# Fitting a helical minibinder to FabR

The binder covered a mostly helical surface of FabR, an HTH-type transcriptional repressor from Clostridium. Leucine, isoleucine, methionine and aromatic side chains made up much of this surface, with lysines and an arginine nearby.

Target sequence: MNKSNNKRYQITDEKIENALLTLLKDKDFNSIYVNDICKEAGIARTSFYSHYDDINDLILKIQKKYSNKIIDILLKNKLSPKDAYTKYFSYIKDHSSFYKAYFMSIDSKILAKTTYDSIFDLYSKPLNDDEIAKRKRKYHMIFIGNGIKSIACKWLFDGCIETPEEMTEILLQEYSYIFSNQNAENI

Starting binder, 86 residues: GDDDEGDELRNLALDIFDDALDALDDAEDAYDDGDIDEDELDDAKQQLLFAYLRAVLAFFFATDDQVDGLNDAIDEFFERLEERRR

The predicted pose of the binder on its target:
Amino acid sequence: MNKSNNKRYQITDEKIENALLTLLKDKDFNSIYVNDICKEAGIARTSFYSHYDDINDLILKIQKKYSNKIIDILLKNKLSPKDAYTKYFSYIKDHSSFYKAYFMSIDSKILAKTTYDSIFDLYSKPLNDDEIAKRKRKYHMIFIGNGIKSIACKWLFDGCIETPEEMTEILLQEYSYIFSNQNAENI
Amino acid sequence: GDDDEGDELRNLALDIFDDALDALDDAEDAYDDGDIDEDELDDAKQQLLFAYLRAVLAFFFATDDQVDGLNDAIDEFFERLEERRR
């Protein structure tokens, strides 16, 4: 494998990624094979295998790339929360074919299990009364996070009718309302 | 390494939480002094909620090498909230 020409390697890698994104317009991750990628990208199978071990290696690396983009938007910036959410919705709209497939895979996949099991395993051994409080926080995070994910997923599958700004307002109004009512009832 | 990336994300999330908590502390002081009204104080409380939601959303996209740092940051956030209530 010749990696000394970074530009040629990058061009082939971009062709492979673009082929995957194109195929995801009509297919799920588990319906895409190496031959499909090579045909769509216009490359030989040997060129594919110089970049990735197999189709699963490609899919995992692309999933990590696009997940890291969301992490960058949400955490690695100086944006207000409102501006960060708007950028998040704008980004998933611009990459809707990928994020539709991603949200479907995380609901029913080993990746989703690994993420949740790892998190709960880390917090499954708190001491005393703090153990109960930590378990309540985990349920709260699951509740909050799945609400946000389901709103985004619905929006993507309906064709992104609302603007990213409108989605941000919807998200923040729903969670502000729930938080305010809970505080009033608990006070 | 994996531990280094988790530590980076922990620190980023904690910075977001600290900024929101500091802003809330400043808003509470200003409200007690009569310099801002209750709506302005409520805005600071909402920014703290939005910082938390921001971290929860990031958590659902985190990879195995990132989730520990985000969980540690969220746990520390709740510990700081409990300390403020004492």

All structures and effects on binding were computed, not measured, and reflect a structure prediction model's assessment of the interface. Each mutant was made from, and compared with, the best design so far, called the reference.

## 1. A58H

A58H underperformed the starting design badly in silico. Binder Ala58, in helix 2, had rested against target Leu74 and Leu75, and with histidine there the model could not place the binder reliably. The ring probably lacked room.

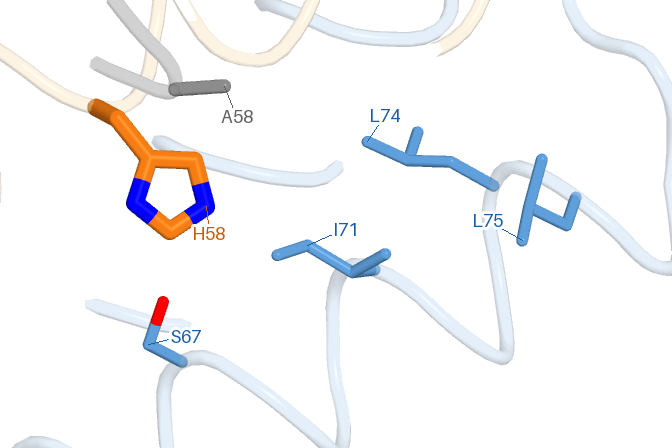
A58H, with the old side chain in gray, the new one in orange, and target Ile71, Leu74 and Leu75 in blue. Each close-up shows one of several predicted models, with close polar atoms joined by dashes; the text follows the consensus of the predictions, so the two can differ.

## 2. R54Q, F60K, F61N

Together, R54Q, F60K and F61N ranked far lower. In helix 2, Arg54 had hydrogen-bonded to target Asn77 and the backbone of Leu74 and Leu79, Phe60 had covered target Gly145, and Phe61 had sat among target aromatics. The mutant's binding mode was uncertain, and no single change could be blamed.

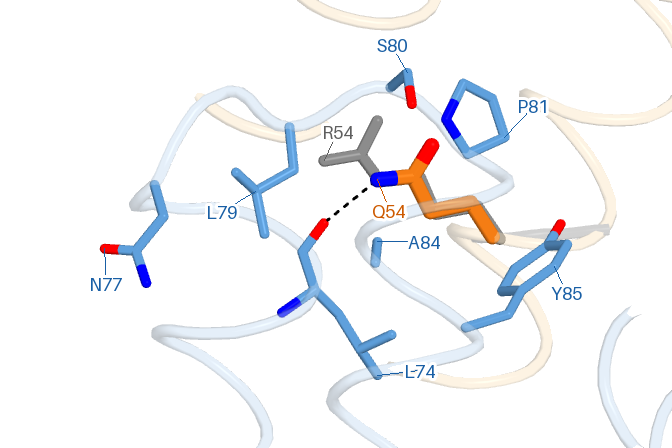
R54Q near target Leu74, Asn77, Leu79 and Tyr85.

## 3. V56I, V67Y, F78E

The mutant with V56I, V67Y and F78E came out about level in the prediction and was not kept. Binder Ile56 touched target Met141 and Ile144, as valine had. In helix 3, Tyr67 reached target Lys113 and Glu78 added a salt bridge to target Arg137, but the extra contacts brought no net advantage.

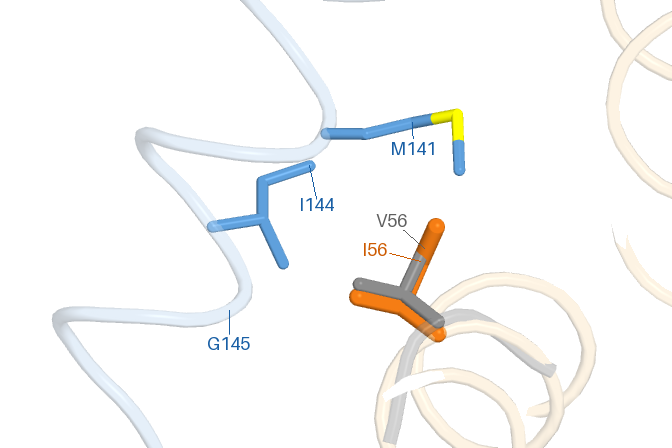
V56I beside target Met141, Ile144 and Gly145.

## 4. R54H

R54H was predicted to diminish binding sharply. Besides forming hydrogen bonds, binder Arg54 had lain against target Leu74 and Tyr85. Histidine gave no dependable complex, perhaps because a rigid ring could not follow the path of a flexible chain.

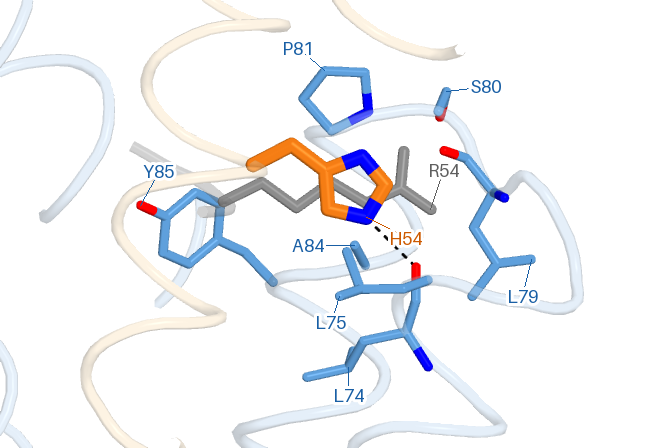
R54H among target Leu74, Leu79, Pro81 and Tyr85.

## 5. I16V

I16V ranked lower. The shorter side chain, in helix 1, still touched target Leu75, but binder Arg54 lost its hydrogen bond to target Asn77, and binder Ala58 parted from target Leu74. Those losses may have outweighed new salt bridges to target Lys64 and Lys78.

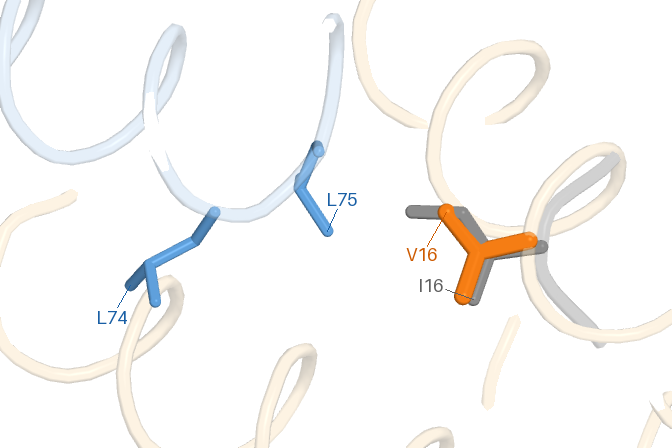
I16V next to target Leu74 and Leu75.

## 6. R54M, L57I, A58S

The combination of R54M, L57I and A58S outperformed the starting design in silico and became the reference. Binder Met54 gave up arginine's side-chain hydrogen bonds and lay against target Pro81 and Tyr85, suggesting that nonpolar contact could serve here. Binder Ile57 kept leucine's partners, while Ser58 only grazed the target. The benefit could not be assigned to one change.

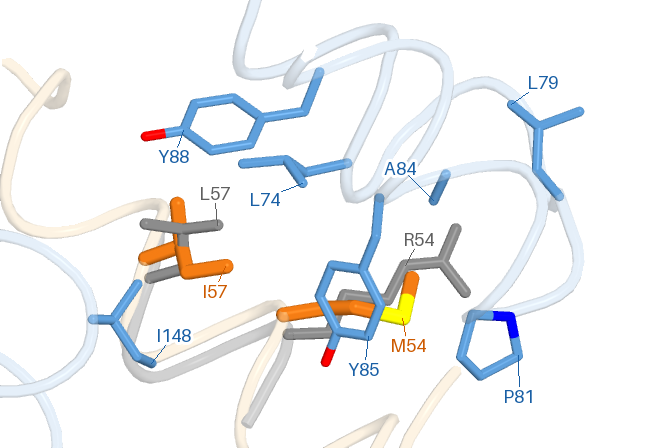
R54M and L57I with target Leu74, Pro81, Tyr85, Tyr88 and Ile148.

## 7. F60I

By the model, F60I was far less likely to bind. Binder Phe60 had spanned target Ile106, Gly145 and Lys149, with a backbone hydrogen bond to target Tyr102. Isoleucine left the complex in doubt. A flat ring plausibly covered the surface over a glycine better than a branched chain could.

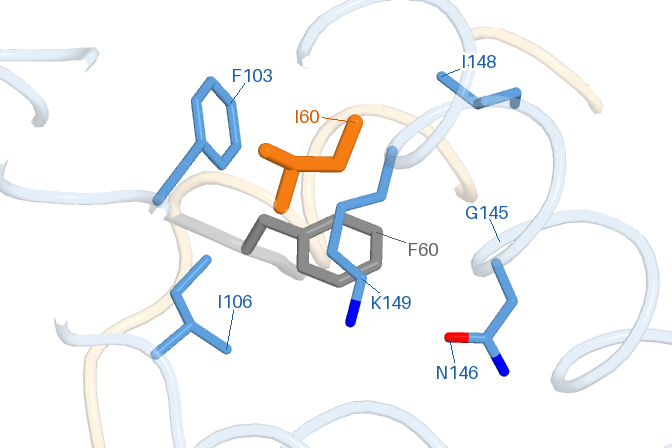
F60I facing target Ile106, Gly145 and Lys149.

## 8. F61N

F61N ranked about the same, so the reference stood. Binder Phe61 had contacted target Gln63, Ile70, Tyr88, Tyr99, Tyr102 and Phe103. Asparagine retained only Ile70 and added a backbone hydrogen bond with target Ser67. The contacts did not readily explain why losing so much aromatic packing was tolerated.

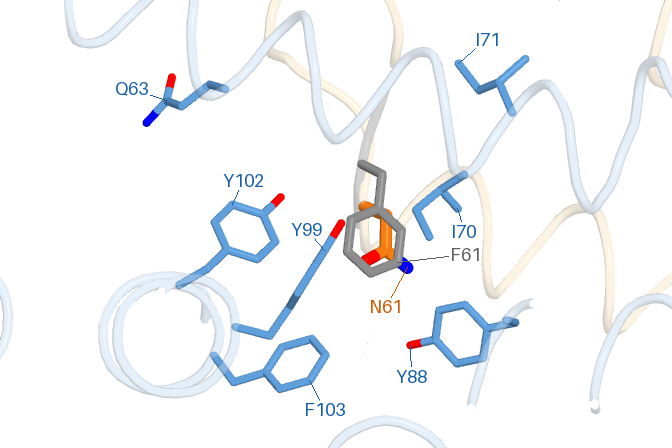
F61N amid target Ile70, Tyr88, Tyr99, Tyr102 and Phe103.

## 9. L49V, M54L, S58A

L49V, M54L and S58A came out ahead in the prediction, and all three were carried forward. Binder Val49 kept target Phe179 but lost Ile187, binder Leu54 added target Leu74, and the restored Ala58 settled against target Leu75. A closer nonpolar fit along helix 2 may have helped, though the changes were not tested separately.

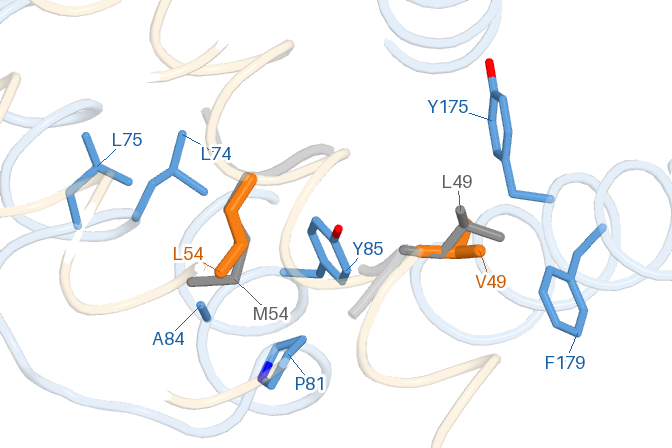
M54L and L49V with target Leu74, Pro81, Tyr85 and Phe179.

## 10. L12A

L12A was predicted to boost binding and joined the reference. In helix 1, alanine kept contact with target Leu75 and let go of Lys76. Among other shifts, binder Leu54 gained target Ala84 and binder Phe60 regained target Ile106. Less bulk in helix 1 may have let helix 2 seat better.

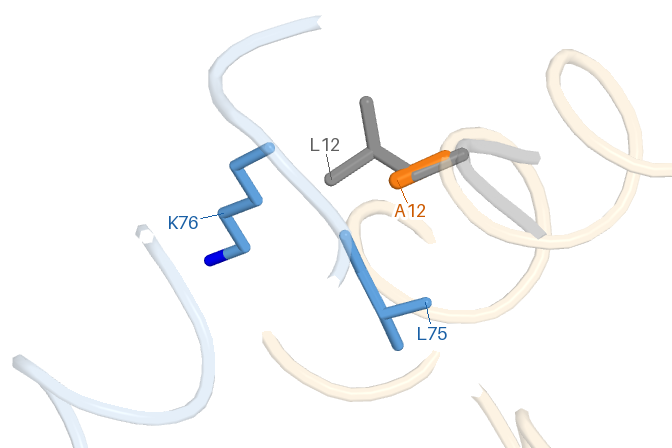
L12A opposite target Leu75 and Lys76.

## 11. E5Q, L54W, A58S

With E5Q, L54W and A58S, the design fell far behind in the prediction. Binder Glu5 had formed a salt bridge with target Lys64, and binder Leu54 had fitted against target Pro81, Ala84 and Tyr85. No trustworthy arrangement emerged. Since Ser58 had been tolerated earlier, tryptophan's bulk was a plausible but unproven cause.

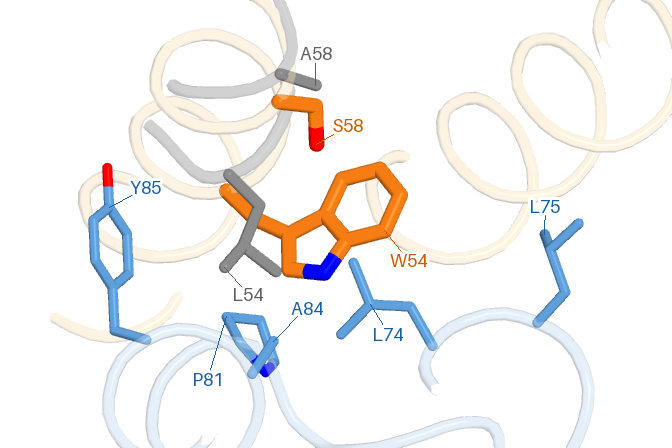
L54W and A58S near target Leu75, Pro81, Ala84 and Tyr85.

## 12. A12W, F61Y, I74Y

The A12W, F61Y and I74Y mutant ranked much lower. Binder Ala12 had touched target Leu75, Phe61 the target's aromatic cluster, and Ile74, in helix 3, target Met141. The model could not settle on a complex. Every change added bulk, so crowding was possible at any of these sites.

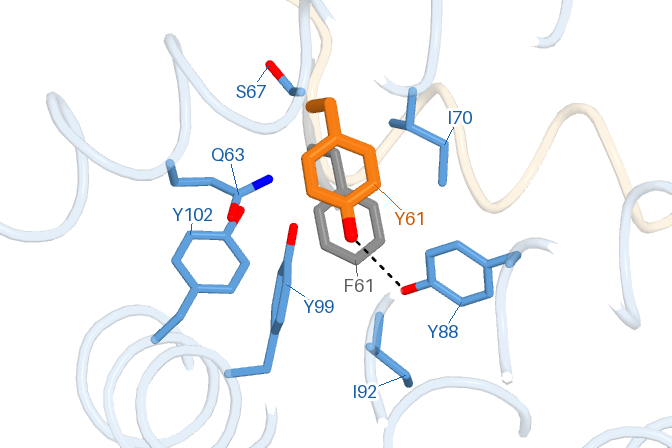
F61Y among target Ser67, Ile70, Tyr88, Tyr99 and Tyr102.

## 13. L48I, F50K, V67A

L48I, F50K and V67A together underperformed in silico. Binder Ile48 and Ala67 gained contacts with target Ala184 and Lys113, respectively. Binder Lys50 kept target Pro81 and Leu172 but lost Ser176, and binder Leu54 lost its backbone hydrogen bond to target Tyr85. Placing a charge against nonpolar residues may have been the cost.

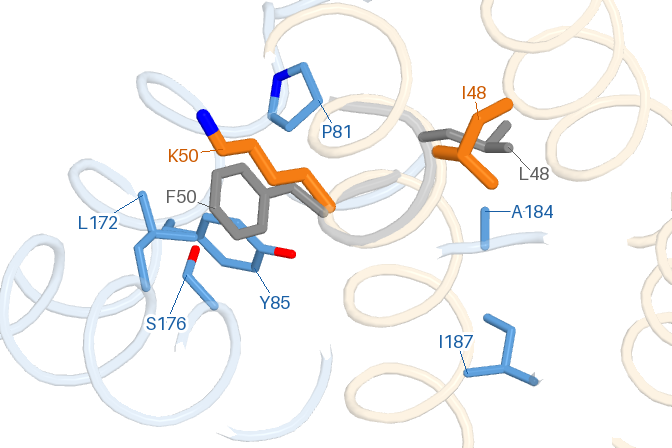
F50K and L48I with target Pro81, Leu172, Ser176 and Ala184.

## 14. A12V, F17L, F60E

The model rated the mutant with A12V, F17L and F60E less likely to bind. Binder Val12 reached target Lys76, as leucine once had, and position 17 stayed off the interface. Binder Glu60 traded target Ile106, Gly145 and Lys149 for Phe103 and a hydrogen bond to the Lys109 backbone. Losing the ring and enlarging position 12 could both have contributed.

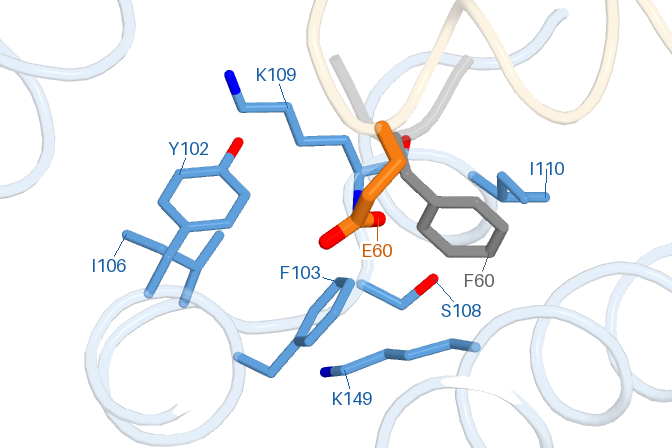
F60E near target Phe103, Ile106, Lys109 and Lys149.

## 15. V56I, A58Y, F78N

V56I, A58Y and F78N were jointly predicted to diminish binding greatly. The replaced binder residues had touched target Ile144, Leu75 and Arg137, respectively, and the mutant could not be positioned with confidence. Given the result with A58H, a ring at position 58 was the likeliest cause.

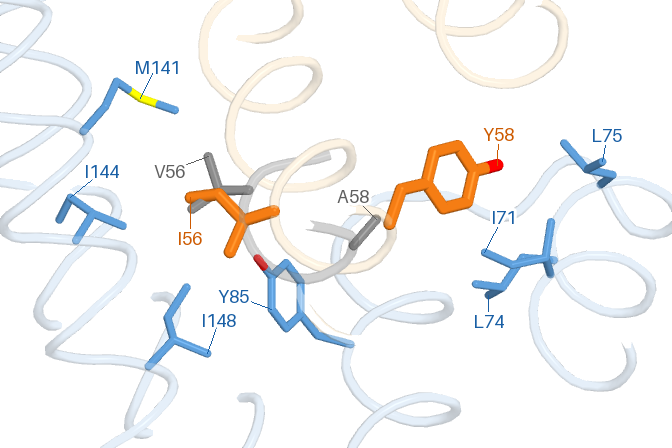
V56I and A58Y with target Leu74, Leu75, Met141 and Ile144.

## 16. T63I

T63I ranked far below the reference. Binder Thr63, in the loop after helix 2, had made no lasting target contact. Isoleucine touched target Lys64, but binder Phe60 lost its backbone hydrogen bond to target Tyr102, and binder Phe61 lost target Tyr99. The change may have disturbed the helix end, although these shifts hardly explained so large a drop.

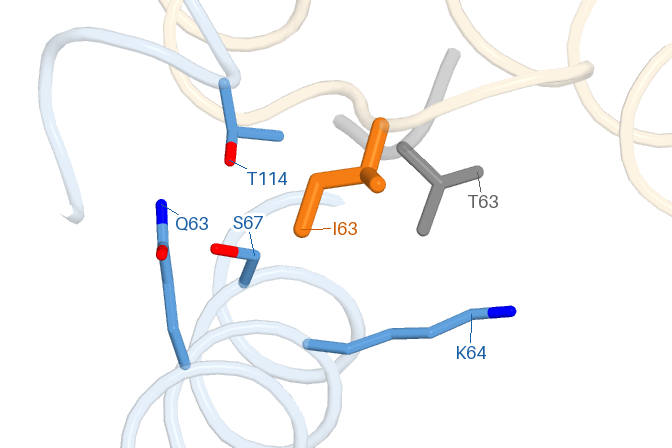
T63I beside target Gln63, Lys64, Ser67 and Thr114.

## The final design and what FabR wants

Mutant 10 was the best overall and ranked far higher than the start. It carried L12A, L49V, R54L and L57I, with position 58 back at alanine.

Final sequence: GDDDEGDELRNAALDIFDDALDALDDAEDAYDDGDIDEDELDDAKQQLVFAYLLAVIAFFFATDDQVDGLNDAIDEFFERLEERRR

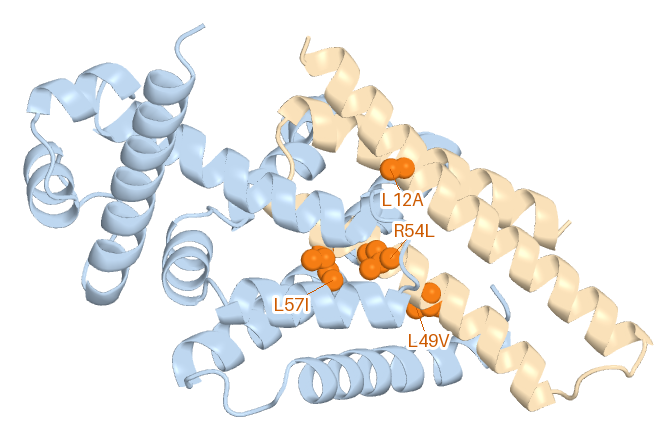
The final complex, with the target in pale blue, the binder in pale orange, and side chains that differ from the start as orange spheres.

The predictions favored a nonpolar helix 2 as the core of the interface. Binder Phe50 lay against target Pro81 and Leu172, aliphatic side chains at binder positions 54 and 57 met target Tyr85, and binder Val49 and Leu53 covered target Phe179. Position 58 did best with a small residue beside target Leu75, and position 60 with phenylalanine over target Gly145. Binder Phe61 filled the target's aromatic cluster, though asparagine did about as well.

On the flanks, the predictions favored binder Ala12 and Ile16 against target Leu75, and threonine at loop position 63. Helix 3 supplied Ile74 against target Met141, and Asp75 and Phe78 at target Arg137.

Single changes argued against histidine at binder positions 54 or 58, isoleucine at 60 or 63, and valine at 16. With less certainty, combined changes argued against larger rings at 54 or 58 and charges at 50 or 60.